# Shaping a minibinder against an Actinomycetes aldolase

A lone aspartate is the only acidic residue in this binding site, set among leucines, alanines, glycines and a single arginine. The site belongs to a putative 4-hydroxy-4-methyl-2-oxoglutarate aldolase from Actinomycetes, the target of a 72-residue minibinder. All structures and binding effects here are computed, not measured.

Target sequence: MSGLADWDTPALSNALRRAGVAQSRTDGSIQRISGGSLLGTAVTATMRAREPGEDGVPVADLHRAVLAVEGPVAVVVQDVDEVPGAGAFLGEVNGTLLDALGISGFVTNGRVRDEPDLRGMGFAVHAAGLCVARAHMRLTAVGVPVRVGGLPVTPGDLLHGDQHGVLRIPPETASRLPALAEEIRAEEQAIVAWARSSDFTPAGLLELKRVRH

Starting binder: SRTEEEKEELEELFEEEFLALILRMARKKRRFRENGGDRNSEEYRELVRRYRRRLRAFFEDYDREIEEIEER

Predicted complex (target, then binder):
Amino acid sequence: MSGLADWDTPALSNALRRAGVAQSRTDGSIQRISGGSLLGTAVTATMRAREPGEDGVPVADLHRAVLAVEGPVAVVVQDVDEVPGAGAFLGEVNGTLLDALGISGFVTNGRVRDEPDLRGMGFAVHAAGLCVARAHMRLTAVGVPVRVGGLPVTPGDLLHGDQHGVLRIPPETASRLPALAEEIRAEEQAIVAWARSSDFTPAGLLELKRVRH
Amino acid sequence: SRTEEEKEELEELFEEEFLALILRMARKKRRFRENGGDRNSEEYRELVRRYRRRLRAFFEDYDREIEEIEER
């Protein structure tokens, strides 16, 4: 049976709906800047950049948290400035360090920089966009609950991301999702094949809509 | 104080050694790519896992040394 990585986020979203499970995902304020798909365990942090402050924590705290996870990691950084995006945590230097640590993805409601360098790295980048500077960038906490693009993330959450956005996969449901996605795919292919055939009727369409809810 | 001086000296050495490990990893990744290596291969994943273990051990050593200094 195919695992989570074989399905895109719309397919997994539909599978969650069929499972009767509430779903959480990023809104359109966050877009994939670079890289491919993301599947990983969340390691979280907060940052500020707009104004100077003495509330910084060492970036090494983030590196330690990443290294403590045995599998693929999604680093999630909430920019907690009142207006996010004044300065980037993720650029060439921090990106090179995280790439060396082997993360699978980086997600922020803030902005990133050095896009050409980020494209050369081995992880996906989701952000609100690009910015010029690091400004007064500092991490302000590691290992705390965060919210990015409307998606609440707690350390240890399983995240799946692609060009559509980032979706949280509930751990108790994760093993059921590939089979549910396959069922839905088969049903949708049958509808598409029927809709393209000479057998298409208004009455049949109404019946199919009733079954799908 | 002397305790704070010892911690500052250790932090400087830690930063130098951490950067050296990162540079070595970057050179290994560059050579892998230049030799036609596939970043989706098991060989590449094992390279990443090996360096992750070395970095984890490095931080564990650093934390132990800081704790020893603080306990004096």

The binder begins with two helices against the target. The first lays Phe18, Ile22, Met25 and Lys29 across target His63, Leu97, Asp99 and Ala100. The second gathers Arg52, Leu55, Arg56 and Phe59 around target Leu67, while its Asp63 pairs with target Arg64. Each trial changes the working design, meaning the best binder so far, and is judged against it.

Trial 1. The R39K variant should bind about as well as the working design. Binder Arg39, in the loop between the helices, only brushes target Asp99 and Gly120 through Gly122. Lysine keeps the charge and grazes Gly122, so little seems to be at stake. The change is not kept.

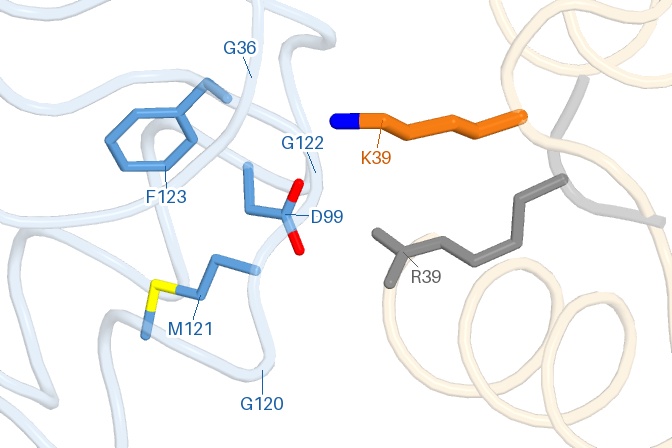
R39K near target Asp99 and Gly120 to Phe123, with the old side chain in gray, the new one in orange and target residues in blue. These views use one predicted model apiece and draw its polar contacts as dashes; a bond that most other predictions lack is treated as absent in the text.

Trial 2. The R49K form is predicted to grip the target about as tightly. Position 49 is on the binder's second helix, but neither arginine nor lysine makes lasting contact with the target from there. Arg49 stays.

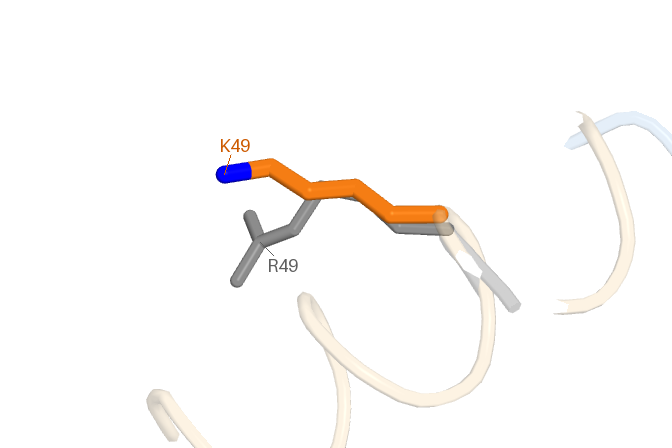
R49K, with no target residue near enough to draw.

Trial 3. Should the binder carry L55N+D63V, its affinity is expected to fall. On the second helix, Leu55 rests against target Leu67 and Asp63 forms a salt bridge with target Arg64. The changes make the first polar and strip the charge from the second, and the variant cannot be placed reliably on the target. Either could be responsible, and both are dropped.

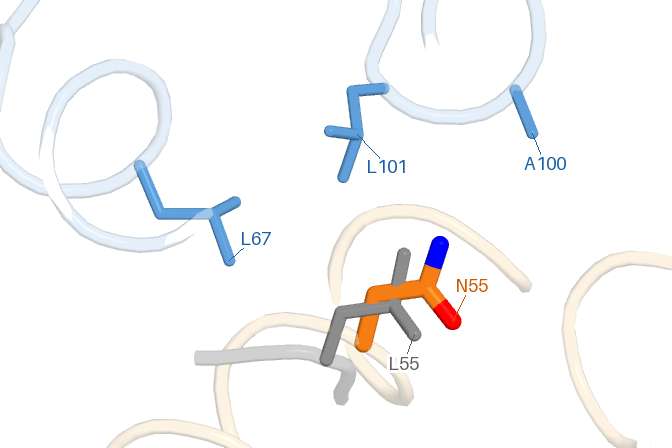
The L55N change of the pair, beside target Leu67, Ala100 and Leu101.

Trial 4. The R39N variant shows essentially unchanged binding in the prediction. Short, neutral asparagine still skims target Gly122, which suggests that the binder does not need a positive charge here in this design. The working design stands.

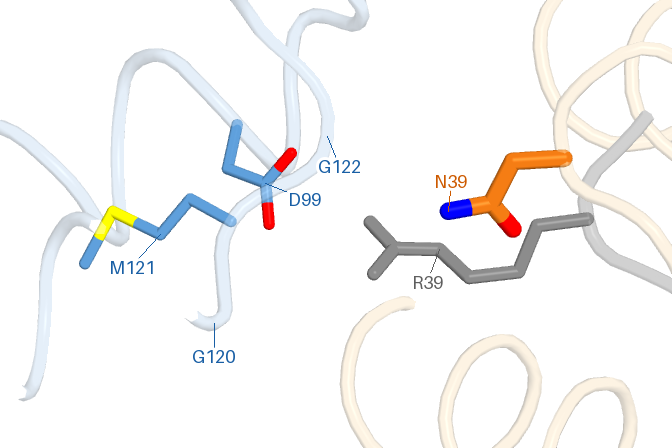
R39N beside target Asp99, Gly120, Met121 and Gly122.

Trial 5. For R52L, the computed verdict is worse binding. Binder Arg52 lies against target Leu67 and Leu101 and hydrogen-bonds to the backbone of Val66, Val69 and Leu101. Leucine has neither the reach nor the side-chain donors for those bonds, probably why no dependable bound structure emerges. Arg52 remains.

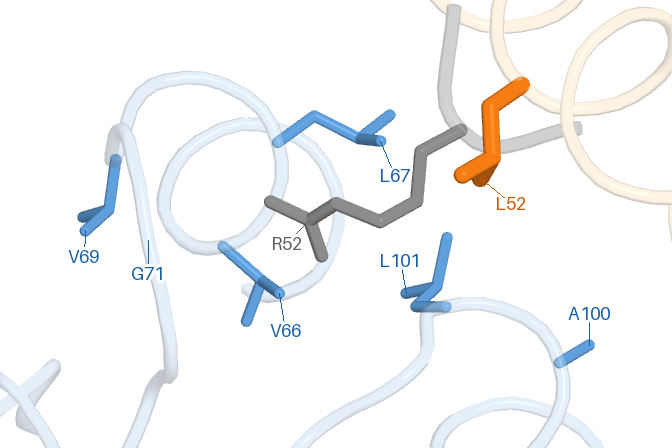
R52L among target Val66, Leu67, Val69, Gly71 and Leu101.

Trial 6. The D63Y variant should bind less tightly than the working design. Bulky, neutral tyrosine cannot reproduce the salt bridge from binder Asp63 to target Arg64. The lost charge pair is a likely cause, though the variant's placement is uncertain. The change is discarded.

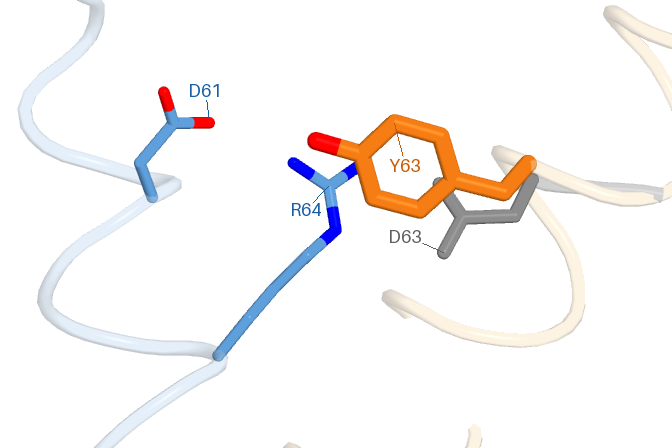
D63Y laid onto the earlier design's pose, near target Asp61 and Arg64.

Trial 7. The R39Q form is expected to hold the target about as firmly. Like lysine and asparagine, glutamine makes only glancing contact with target Gly122, again suggesting that this loop position contributes little at present. Arg39 stays.

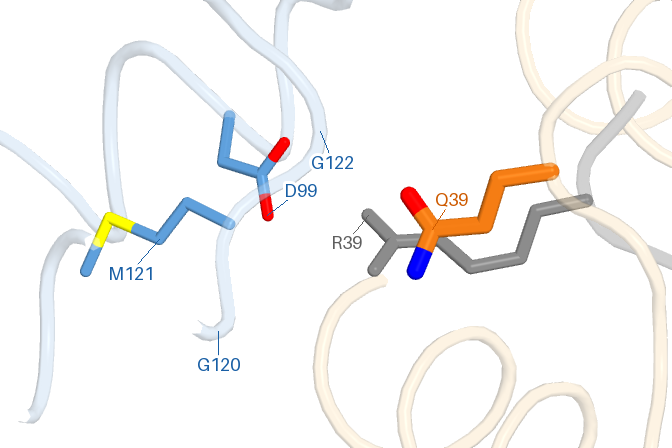
R39Q alongside target Asp99, Gly120, Met121 and Gly122.

Trial 8. Should the binder carry L55N alone, its predicted affinity falls. Leucine's hydrophobic contact with target Leu67 gives way to a complex too uncertain to read. A polar amide probably sits poorly on this greasy patch, and it hurts even with binder Asp63 intact. The starting binder is still the working design.

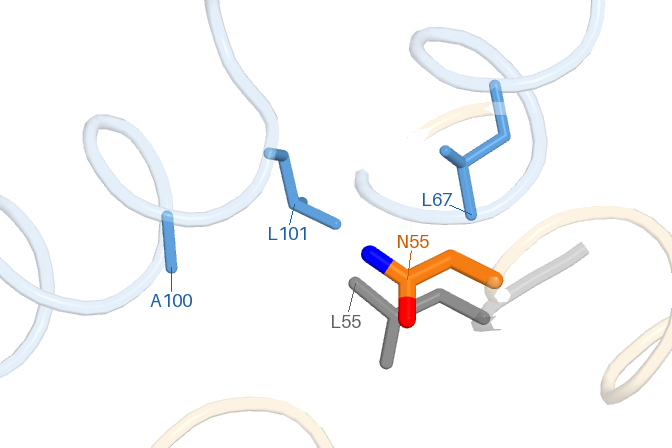
L55N facing target Leu67, Ala100 and Leu101.

Trial 9. The K29L+L55I variant shows far better predicted binding. On the first helix, Leu29 gives up lysine's salt bridge and backbone hydrogen bond with target Asp99 and settles against Ala100. On the second, Ile55 keeps target Leu67 and adds Leu101. Elsewhere, binder Arg33 takes over the salt bridge to Asp99 and binder Arg30 bonds to the backbone of target Gly120, while binder Phe18 and Met25 slip off target His63 and Ala100. The gain may come from this rearrangement, but the trial cannot separate the two changes. Both enter the working design.

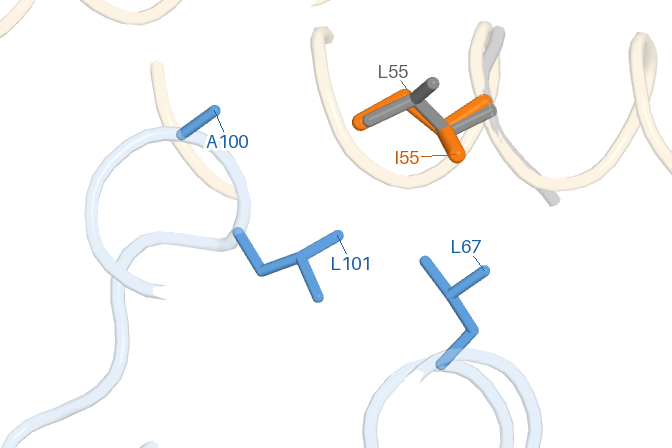
The L55I change of the pair, beside target Leu67, Ala100 and Leu101.

Trial 10. For F18W+R39Y, the modelled verdict is much worse binding. In the working design, binder Phe18 only grazes target Leu97, but binder Arg39 now hydrogen-bonds to the backbone of target Ser37 and Gly122. Tyrosine may forfeit those bonds, or tryptophan may crowd the first helix against the target. With two changes and no trustworthy placement, the cause stays open. Neither is kept.

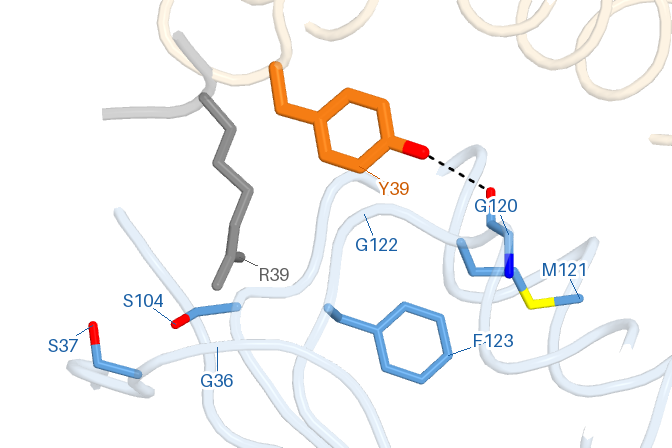
The R39Y change of the pair, near target Ser37, Ser104 and Gly120 to Phe123.

Trial 11. The A26H variant should bind far more tightly than the working design. Ala26, on the binder's first helix, touches target Ala100. Histidine instead reaches target Thr96 and Asp99 and hydrogen-bonds to the aspartate. Its ring offers both packing surface and a donor, which apparently outweighs the loss of binder Arg30's contacts with target Gly120. His26 is carried forward.

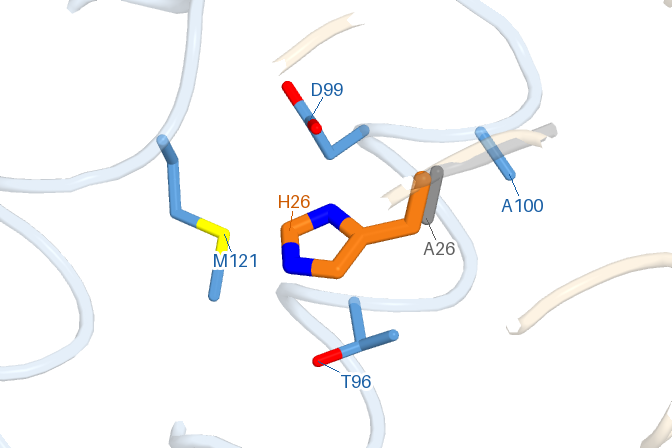
A26H among target Thr96, Asp99, Ala100 and Met121.

Trial 12. The L29K+R33I form is predicted to grip far less tightly. Binder Arg33 pairs with target Asp99, bonds to the Gly120 backbone and lies along Met121 and Gly122, whereas Ile33 finds no lasting contact. Binder Lys29 trades leucine's contact with Ala100 for its old bonds to Asp99, while binder His26 loses hold of that aspartate. Some starting contacts return, including those of binder Phe18 and Met25, but they seem not to compensate. Both changes are dropped.

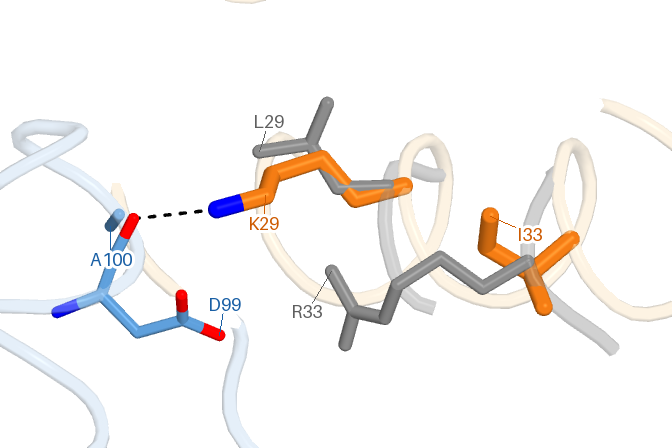
L29K+R33I near target Asp99 and Ala100, with the old binder laid onto the new pose.

Trial 13. Should the binder carry R33Q, its affinity is expected to fall sharply. Shorter, neutral glutamine loses the salt bridge to target Asp99 and scarcely reaches Gly120. This single change isolates binder Arg33, whose charge and length appear to let it span a target helix and the nearby loop. It stays.

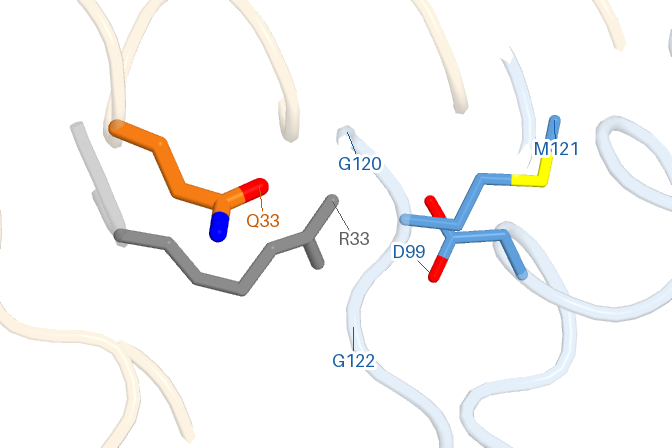
R33Q beside target Asp99, Gly120, Met121 and Gly122.

Trial 14. The L23F variant shows about the same computed binding. Leu23, on the binder's first helix, only skims target Thr96, while phenylalanine rests against it. The contacts do not explain why the added packing brings no gain. Leu23 is retained.

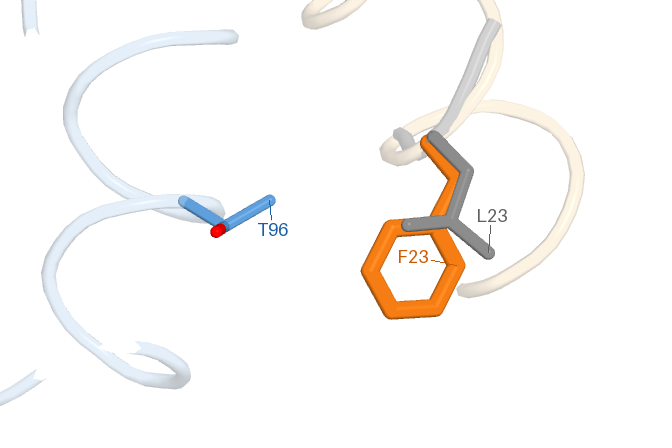
L23F next to target Thr96.

Trial 15. For M25Y, the predicted verdict is improved binding. Binder Met25 hardly reaches target Ala100 in the working design, whereas tyrosine sits against it, and binder Arg52 regains its bond to the backbone of target Leu101. A broad, rigid ring may cover the small alanine better than flexible methionine does. Tyr25 joins the working design.

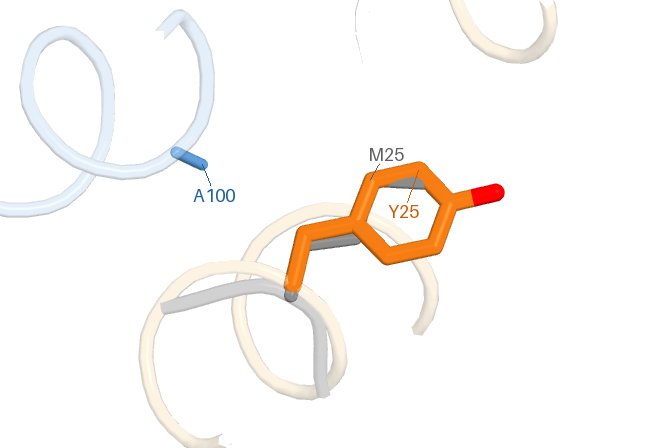
M25Y next to target Ala100.

Trial 16. The I55L variant should bind about as well as the working design. Leucine keeps target Leu67 but lets go of Leu101, and binder Phe18 loses its packing against target Leu97. Since either hydrophobic residue serves, K29L probably drove the gain in trial 9, although the surrounding design has since changed. Ile55 stays.

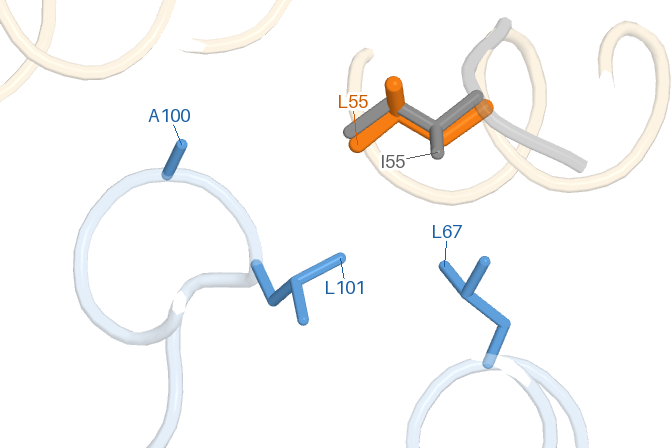
I55L beside target Leu67, Ala100 and Leu101.

The best design overall comes from trial 15 and carries M25Y+A26H+K29L+L55I. It is predicted to bind far better than the start, with a confidently modelled interface.

Final binder: SRTEEEKEELEELFEEEFLALILRYHRKLRRFRENGGDRNSEEYRELVRRYRRRIRAFFEDYDREIEEIEER

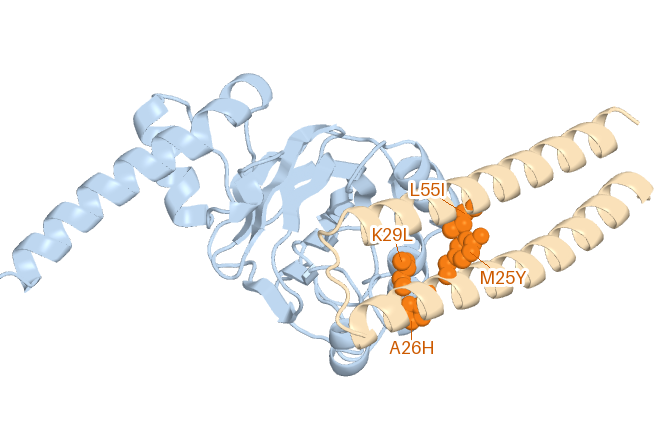
The final complex, with the target in pale blue, the binder in pale orange and side chains that differ from the start as orange spheres.

On the binder's first helix, the predictions favor surrounding target Asp99 with a hydrogen-bonding histidine at 26 and an arginine at 33 that also reaches the Gly120 to Gly122 loop. Beside them, they favor hydrophobic or aromatic side chains, with binder Ile22, Tyr25 and Leu29 covering target Ala100. Binder Phe18 and the loop's Arg39 also touch the target, and though position 39 tolerates polar replacements in the starting design, F18W+R39Y fares badly later.

On the second helix, they favor arginine at 52 to bond to the target backbone, leucine or isoleucine at 55 against target Leu67, and aspartate at 63 opposite target Arg64. Binder Val48, Arg56 and Phe59 add contacts but go untested. The predictions argue against a polar side chain at 55 and against neutral replacements at 33, 52 or 63.